Interviewer: The target is a lipid/polyisoprenoid-binding YceI-like domain-containing protein from Reichenbachiella.

Target sequence: MVGQSQLQLNTDKSSLSILGTSSVHDWESKVNTYTVTGQINGNQIKNLKVEIITKSIKSGKSIMDSKTYDALLEDKFPKIIFEANALNINNQSVNGKGKLTLAGQTKDIQLKGKVTTYANGILKVEGTHQLVMSQYDITPPTAMFGSLVTGDEVTIKYNLDFTY

Starting minibinder: QKIYPLYVYDYSDDLKVQVSFLKKIKEQLENILKEVGDKPSDDEEFLGIQVIGEGPEKVDRYVFSKKTVRKIIRLIEKRIKELEKKLQ

Backbone model:
Amino acid sequence: MVGQSQLQLNTDKSSLSILGTSSVHDWESKVNTYTVTGQINGNQIKNLKVEIITKSIKSGKSIMDSKTYDALLEDKFPKIIFEANALNINNQSVNGKGKLTLAGQTKDIQLKGKVTTYANGILKVEGTHQLVMSQYDITPPTAMFGSLVTGDEVTIKYNLDFTY
Amino acid sequence: QKIYPLYVYDYSDDLKVQVSFLKKIKEQLENILKEVGDKPSDDEEFLGIQVIGEGPEKVDRYVFSKKTVRKIIRLIEKRIKELEKKLQ
């Protein structure tokens, strides 16, 4: 019987952040609260679910964070969710399709990540995913009545450490 | 480094109010540049700016160069012109 194991995220060794641009500077927000569940069986990750608590997204700037939550319609959609039935994995990469639910919109995305460790009950995956806020009907935040704008493209950066 | 307050109120649907607040923000930034003078150099990130928004806990701090502050002023000027056209 070929077994499958549950993925357990090591949050202390993991990070999830959002990188973007603006009229005046680049910015970074960290996701402080998220969960990852799923199973792994040699060459696939199955039933992957990533849940992000939107109010846990922090840039270190409280006014900026408030504008981010408003833009993401956090009051109505308090979580960002990624789900994949199956991702292909080996010692070098993880690849596959999943569904990203963001601000009430759900879209198919192609995920491609780098595997830095897959041995001895440890899986480490890193990568980026670029998305365009307006494709999810999100208006990028502005300041000073539209004088300062944020760029429409953002990059999700992840470094995930699991035991299995 | 010296820290300058910048008062920013970013909630109004009234275009005349928006233009008025933008002019006040621009004036504050211009006064900061006058006070700082020729030193430090334009590229040196020296200006501590404490952005004070609406509500008692809405305060963010930035460190900007004079060059960045001038860029913000130009963006504000552009926005004022856009809003004034809408008021016609």

Designer: Structures and outcomes here are all computed, with each effect judged by a prediction model's interface score and nothing measured in a lab.

Interviewer: The first step is L6->V/R79->Y. Binder L6 grazes target M144, while R79 hydrogen-bonds to the target's F145 backbone and lies along F145 to S147.

Designer: Predicted affinity decreases sharply. V6 meets target F145, but Y79 only brushes G146. The binder shifts, and its D10 loses a salt bridge to target K67. Tyrosine probably cannot reproduce arginine's hold on the backbone, though either replacement could be responsible.

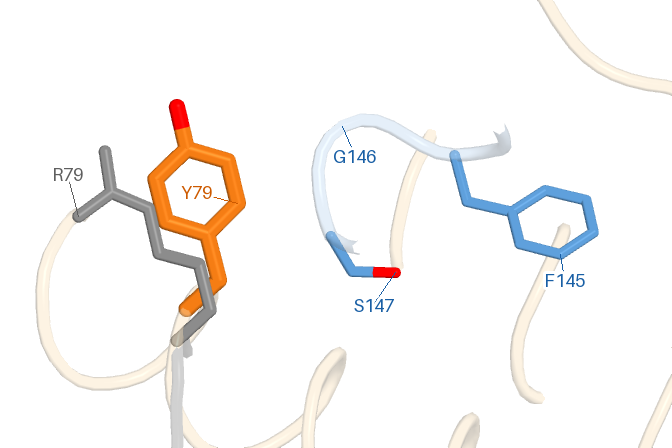
R79->Y beside target F145, G146 and S147, with the old side chain gray, the new one orange and the target blue. Throughout, dashed lines are the polar contacts of just the one model drawn; the description keeps to bonds found in a majority of the models.

Interviewer: What about L22->N/L75->V? In the reference, still the starting design, L22 rests against target M144 and F145, and L75 against L148.

Designer: It comes out far behind in the prediction. N22 hardly reaches target F145, and V75 meets S23 and S147 instead of L148. Polar asparagine and shorter valine likely leave these hydrophobic partners poorly covered.

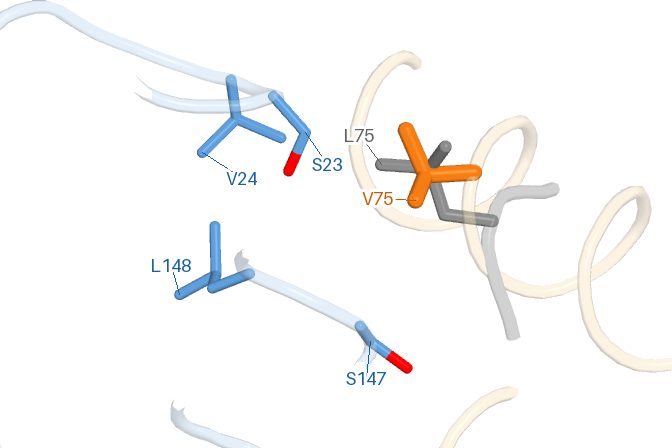
L75->V with target S23, V24, S147 and L148.

Interviewer: Next is K58->I/D60->Q. Binder K58 touches target I63 and hydrogen-bonds to S66. D60 hydrogen-bonds to target S62 and the backbone from S62 to M64.

Designer: This is predicted to impair binding severely, and the model cannot place the binder reliably. Aspartate suits the exposed backbone NH groups at the start of a target helix, so longer, neutral glutamine may fit badly. Isoleucine also gives up lysine's side-chain hydrogen bond.

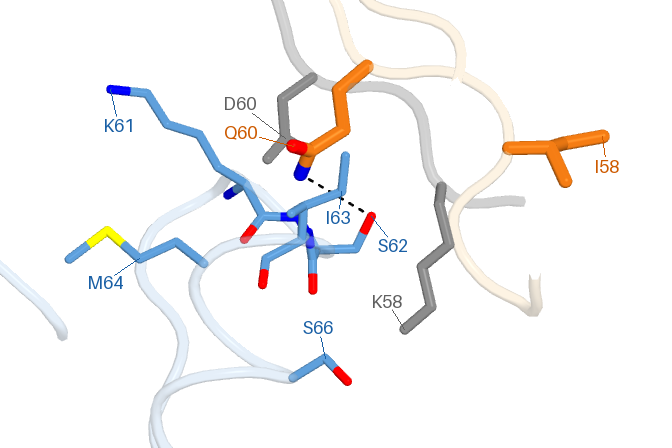
D60->Q and K58->I with target K61 to M64 and S66.

Interviewer: And Y11->L/L75->V? Binder Y11 skims target F145, and L75 contacts L148.

Designer: The pair is far inferior by the score. L11 still skims target F145, while V75 makes only faint contacts around L148. Both variants containing V75 fare poorly, suggesting that leucine's reach matters, though neither isolates it.

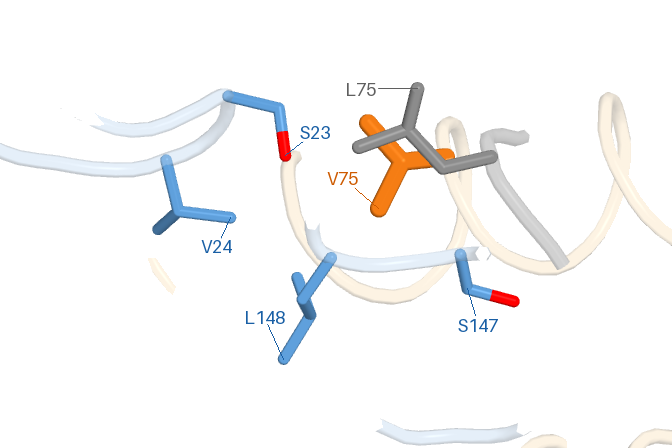
L75->V among target S23, V24, S147 and L148.

Interviewer: How does Q18->K/Y62->F fare? Binder Q18 sits against target F145, and Y62 against K61.

Designer: Predicted affinity drops steeply, with no dependable pose to inspect. The step adds charge beside a target aromatic ring and removes a hydroxyl near a target lysine. Either might be unfavorable.

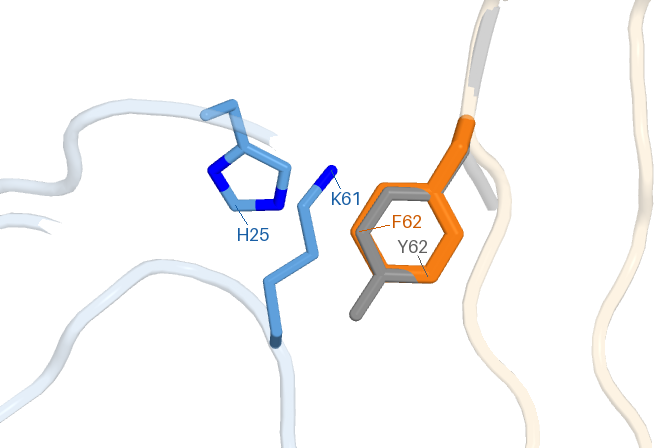
Y62->F overlaid on the reference pose, near target H25 and K61.

Interviewer: Take Y62->F/L75->F, where the old residues touch target K61 and L148, respectively.

Designer: That is predicted to be very harmful, and the binder's placement becomes uncertain. A rigid ring may crowd leucine's spot, but the missing hydroxyl at binder position 62 is another candidate.

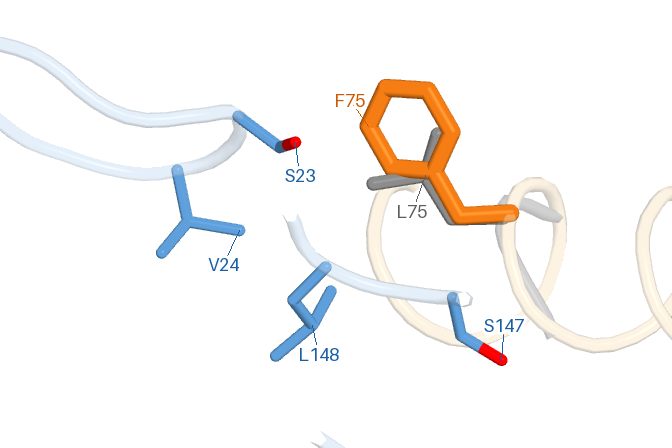
L75->F overlaid on the reference pose, with target S23, V24, S147 and L148.

Interviewer: Then comes Y62->H/I72->F. Binder Y62 leans on target K61, and I72 on V24.

Designer: The reference stays far ahead in the prediction. H62 keeps target K61, and F72 reaches both V24 and L148. However, binder L75 loses L148, and R61 loses its backbone hydrogen bond to target K61. The larger ring may gain its contact by displacing a neighbor.

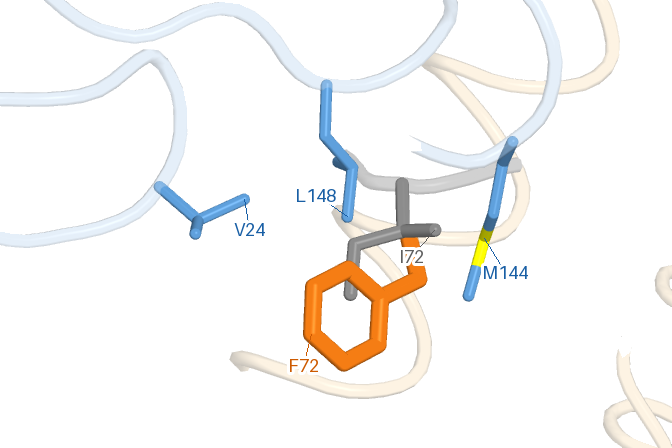
I72->F with target V24, M144 and L148.

Interviewer: What happens with D42->E/Y62->F? Binder D42 has no lasting target contact, while Y62 touches K61.

Designer: Predicted binding weakens greatly, and no trustworthy pose emerges. Since D42->E is a mild change away from the interface, suspicion falls on Y62->F. The hydroxyl may matter, although contact with target K61 alone does not explain why.

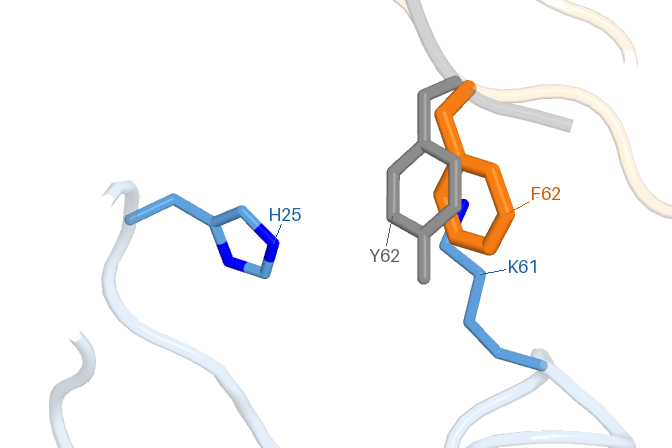
Y62->F set on the reference pose, beside target H25 and K61.

Interviewer: Consider D60->N/R79->W. Binder D60 holds the target backbone at S62 to M64, and R79 holds it at F145.

Designer: The result is much inferior by the score, without a reliable pose. Asparagine keeps aspartate's size but loses its charge, and tryptophan lacks arginine's flexible reach. Both backbone anchors may be weakened at once.

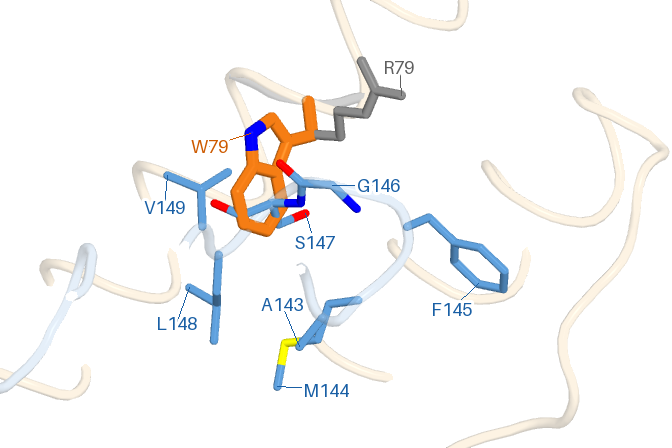
R79->W overlaid on the reference pose, along target A143 to V149.

Interviewer: Now Y11->K/F64->Y. Binder Y11 just brushes target F145, and F64 just brushes H25.

Designer: This comes out ahead in the prediction and becomes the reference. Y64 settles against target V24 and H25, while K11 remains marginal. Binder D10 exchanges its hydrogen bond to the target's F145 backbone for packing against that residue. The fuller contact at 64 plausibly helps, though the credit cannot be divided.

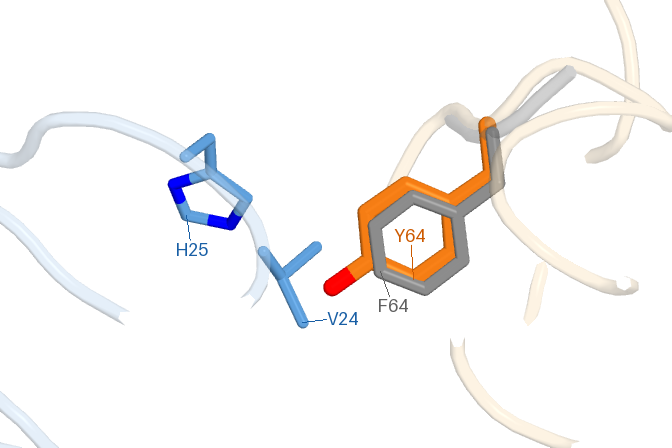
F64->Y with target V24 and H25.

Interviewer: On that background, what about R61->N/V63->L? Binder R61 hydrogen-bonds through its backbone to target K61, and V63 makes no steady contact.

Designer: It is predicted to be harmless but no improvement, so the reference stands. N61 keeps the bond, presumably because it needs no particular side chain, and L63 stays off the target. Binder Y64 gains a hydrogen bond to target H25 without evident benefit.

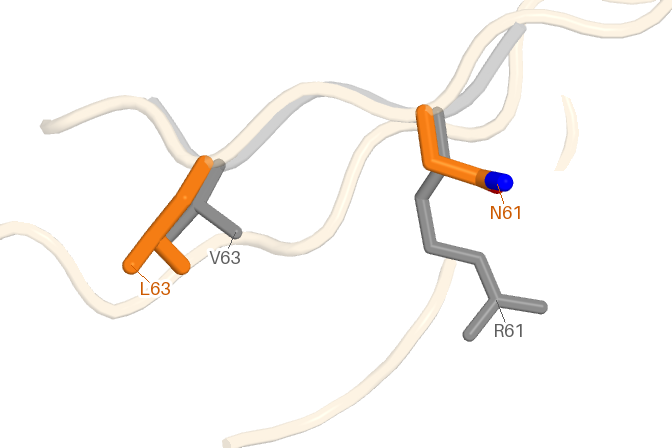
R61->N and V63->L, with no target residue close enough to draw.

Interviewer: Next, V51->T/Y62->Q. Binder V51 lightly touches target I63, and Y62 lies against K61.

Designer: Predicted affinity decreases markedly. T51 sits closer to target I63, and Q62 touches H25 and hydrogen-bonds to K61. Elsewhere, binder D10 and D60 lose hydrogen bonds to target M144 and S62, and I25 leaves M144. The local gains seem to cost more valuable contacts.

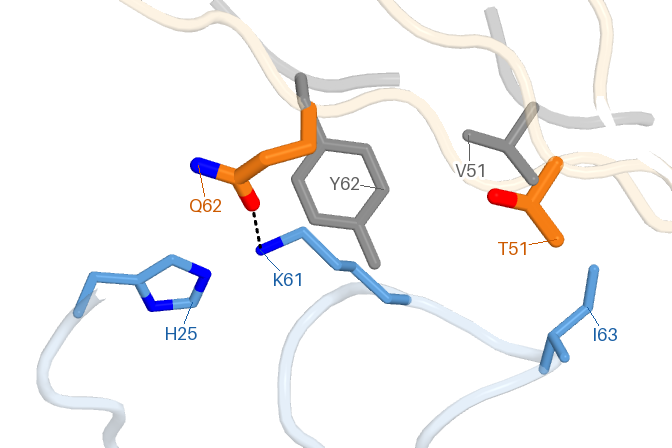
Y62->Q and V51->T with target H25, K61 and I63.

Interviewer: And K58->H/D60->M? In this reference, K58's backbone hydrogen-bonds to target S62, while D60 bonds to S62 and the S62 and I63 backbone.

Designer: It falls far behind in the prediction. M60 still touches target K61 to I63, but the hydrogen bonds are gone, and H58 only grazes I63. Together with the glutamine and asparagine variants, this suggests that the site needs a short, charged acceptor.

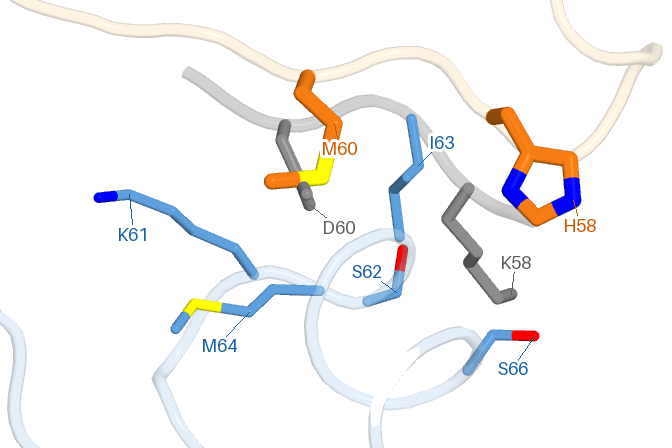
D60->M and K58->H with target K61 to M64 and S66.

Interviewer: What of F21->L/G55->D? Binder F21 contacts target F145, and G55 sits in a loop with no steady partner.

Designer: The pair is predicted to improve binding and is carried forward. L21 keeps target F145, and D55 stays off the target. Binder D10 now nestles against target M144, and Y64 hydrogen-bonds to H25. The smaller leucine may let the surfaces settle together, but an indirect effect of D55 is also possible.

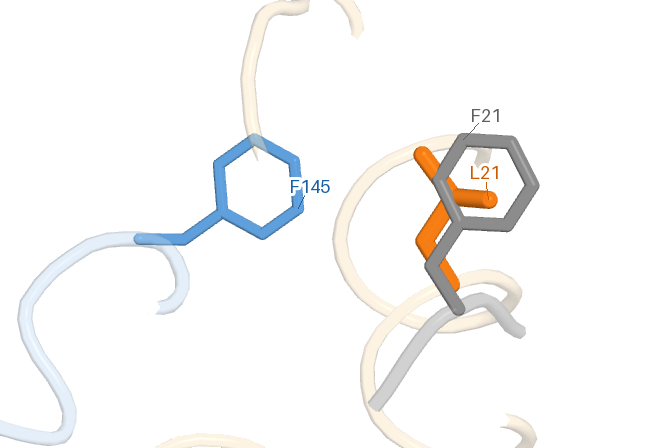
F21->L beside target F145.

Interviewer: Then D10->E/R61->Y. Binder D10 forms a salt bridge with target K67, hydrogen-bonds to the M144 backbone and touches M144 and F145. R61 makes its backbone bond to target K61.

Designer: Predicted affinity is about unchanged, and the reference stays. E10 packs less against target M144 but keeps the salt bridge and hydrogen bond, so either acid appears to serve. Y61 preserves the backbone bond, as asparagine does.

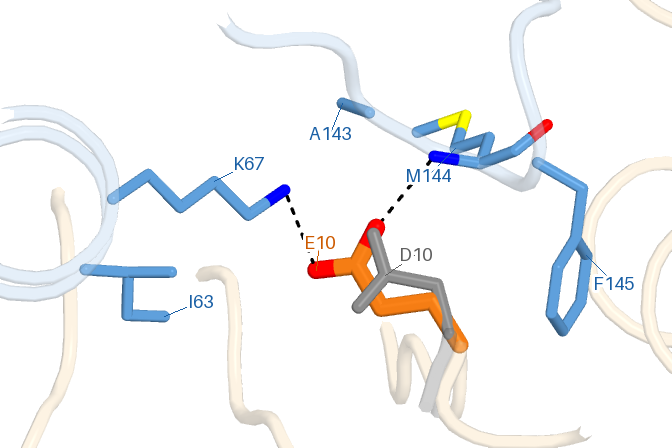
D10->E with target I63, K67 and A143 to F145.

Interviewer: How about L21->I/V63->N? Binder L21 rests on target F145, and V63 has no regular contact.

Designer: The two designs are about level by the score, so neither replacement is kept. I21 covers target F145 too, and N63 remains off the interface. A similarly sized aliphatic side chain seems sufficient at 21.

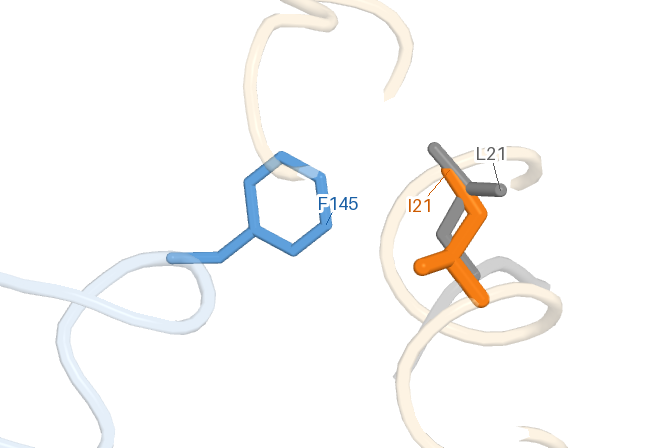
L21->I beside target F145.

Interviewer: Next is L6->K/S12->N. Binder L6 grazes target M144, and S12 lies against F145.

Designer: This is predicted to be strongly harmful, leaving the pose unresolved. Lysine brings charge near a hydrophobic patch and may disturb the binder's strand, while asparagine may crowd target F145. Both explanations are tentative.

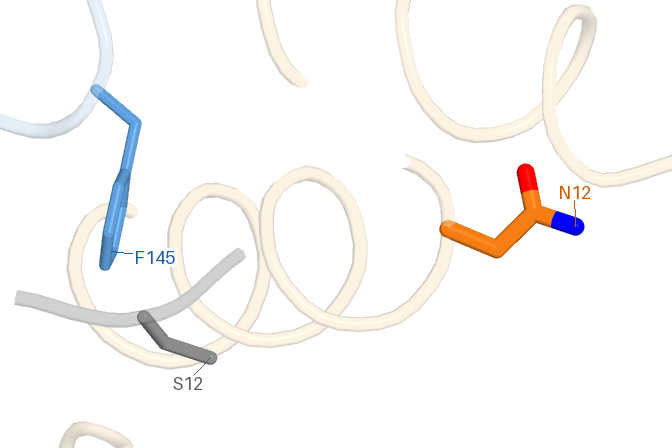
S12->N overlaid on the reference pose, next to target F145.

Interviewer: And V59->A/T68->P? Binder V59 has slight contact with target S62, and T68 with V24.

Designer: Predicted affinity falls a long way, and the model finds no convincing placement. Such faint contacts hardly explain that. Proline may distort the binder helix bearing K71, I72, L75 and R79, or alanine may loosen the loop before D60.

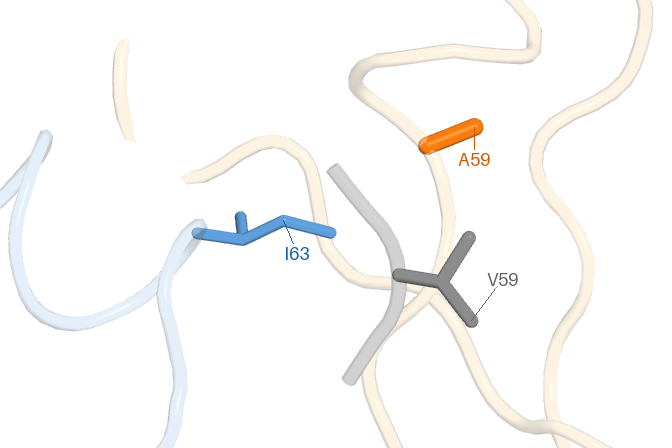
V59->A overlaid on the reference pose, near target I63.

Interviewer: Which design is best overall?

Designer: The one carrying Y11->K/F21->L/G55->D/F64->Y, which is far superior to the start by the score and has a confidently predicted interface.

Final sequence: QKIYPLYVYDKSDDLKVQVSLLKKIKEQLENILKEVGDKPSDDEEFLGIQVIGEDPEKVDRYVYSKKTVRKIIRLIEKRIKELEKKLQ

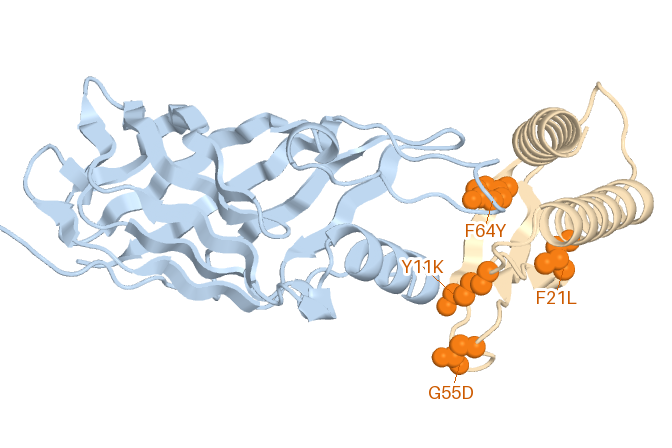
The final complex, with the target pale blue, the binder pale orange and side chains that differ from the start as orange spheres.

Interviewer: What does this target want from a binder?

Designer: The predictions favor a largely hydrophobic cradle for target M144 and F145, lined by binder V8, L22, I25 and I76, with leucine or isoleucine at 21 and S12 and Q18 alongside. Binder I72 and L75 cover target V24 and L148, and tyrosines at 62 and 64 meet target K61 and H25.

Around that packing, they favor polar anchors: aspartate at 60 for the start of the target helix at S62, either acid at 10 for target K67 and the M144 backbone, and arginine at 79 for the F145 backbone. Lysines at 58 and 71 add hydrogen bonds to target S66 and the S23 backbone. Binder positions 61 and 63 tolerate varied side chains.

Because replacements come in pairs, individual blame remains an inference. Still, the predictions argue against neutral residues at binder position 60, replacing L6 or Y62, aromatic rings at 72, 75 or 79, shortening L75, making L22 polar and putting proline in the contact helix.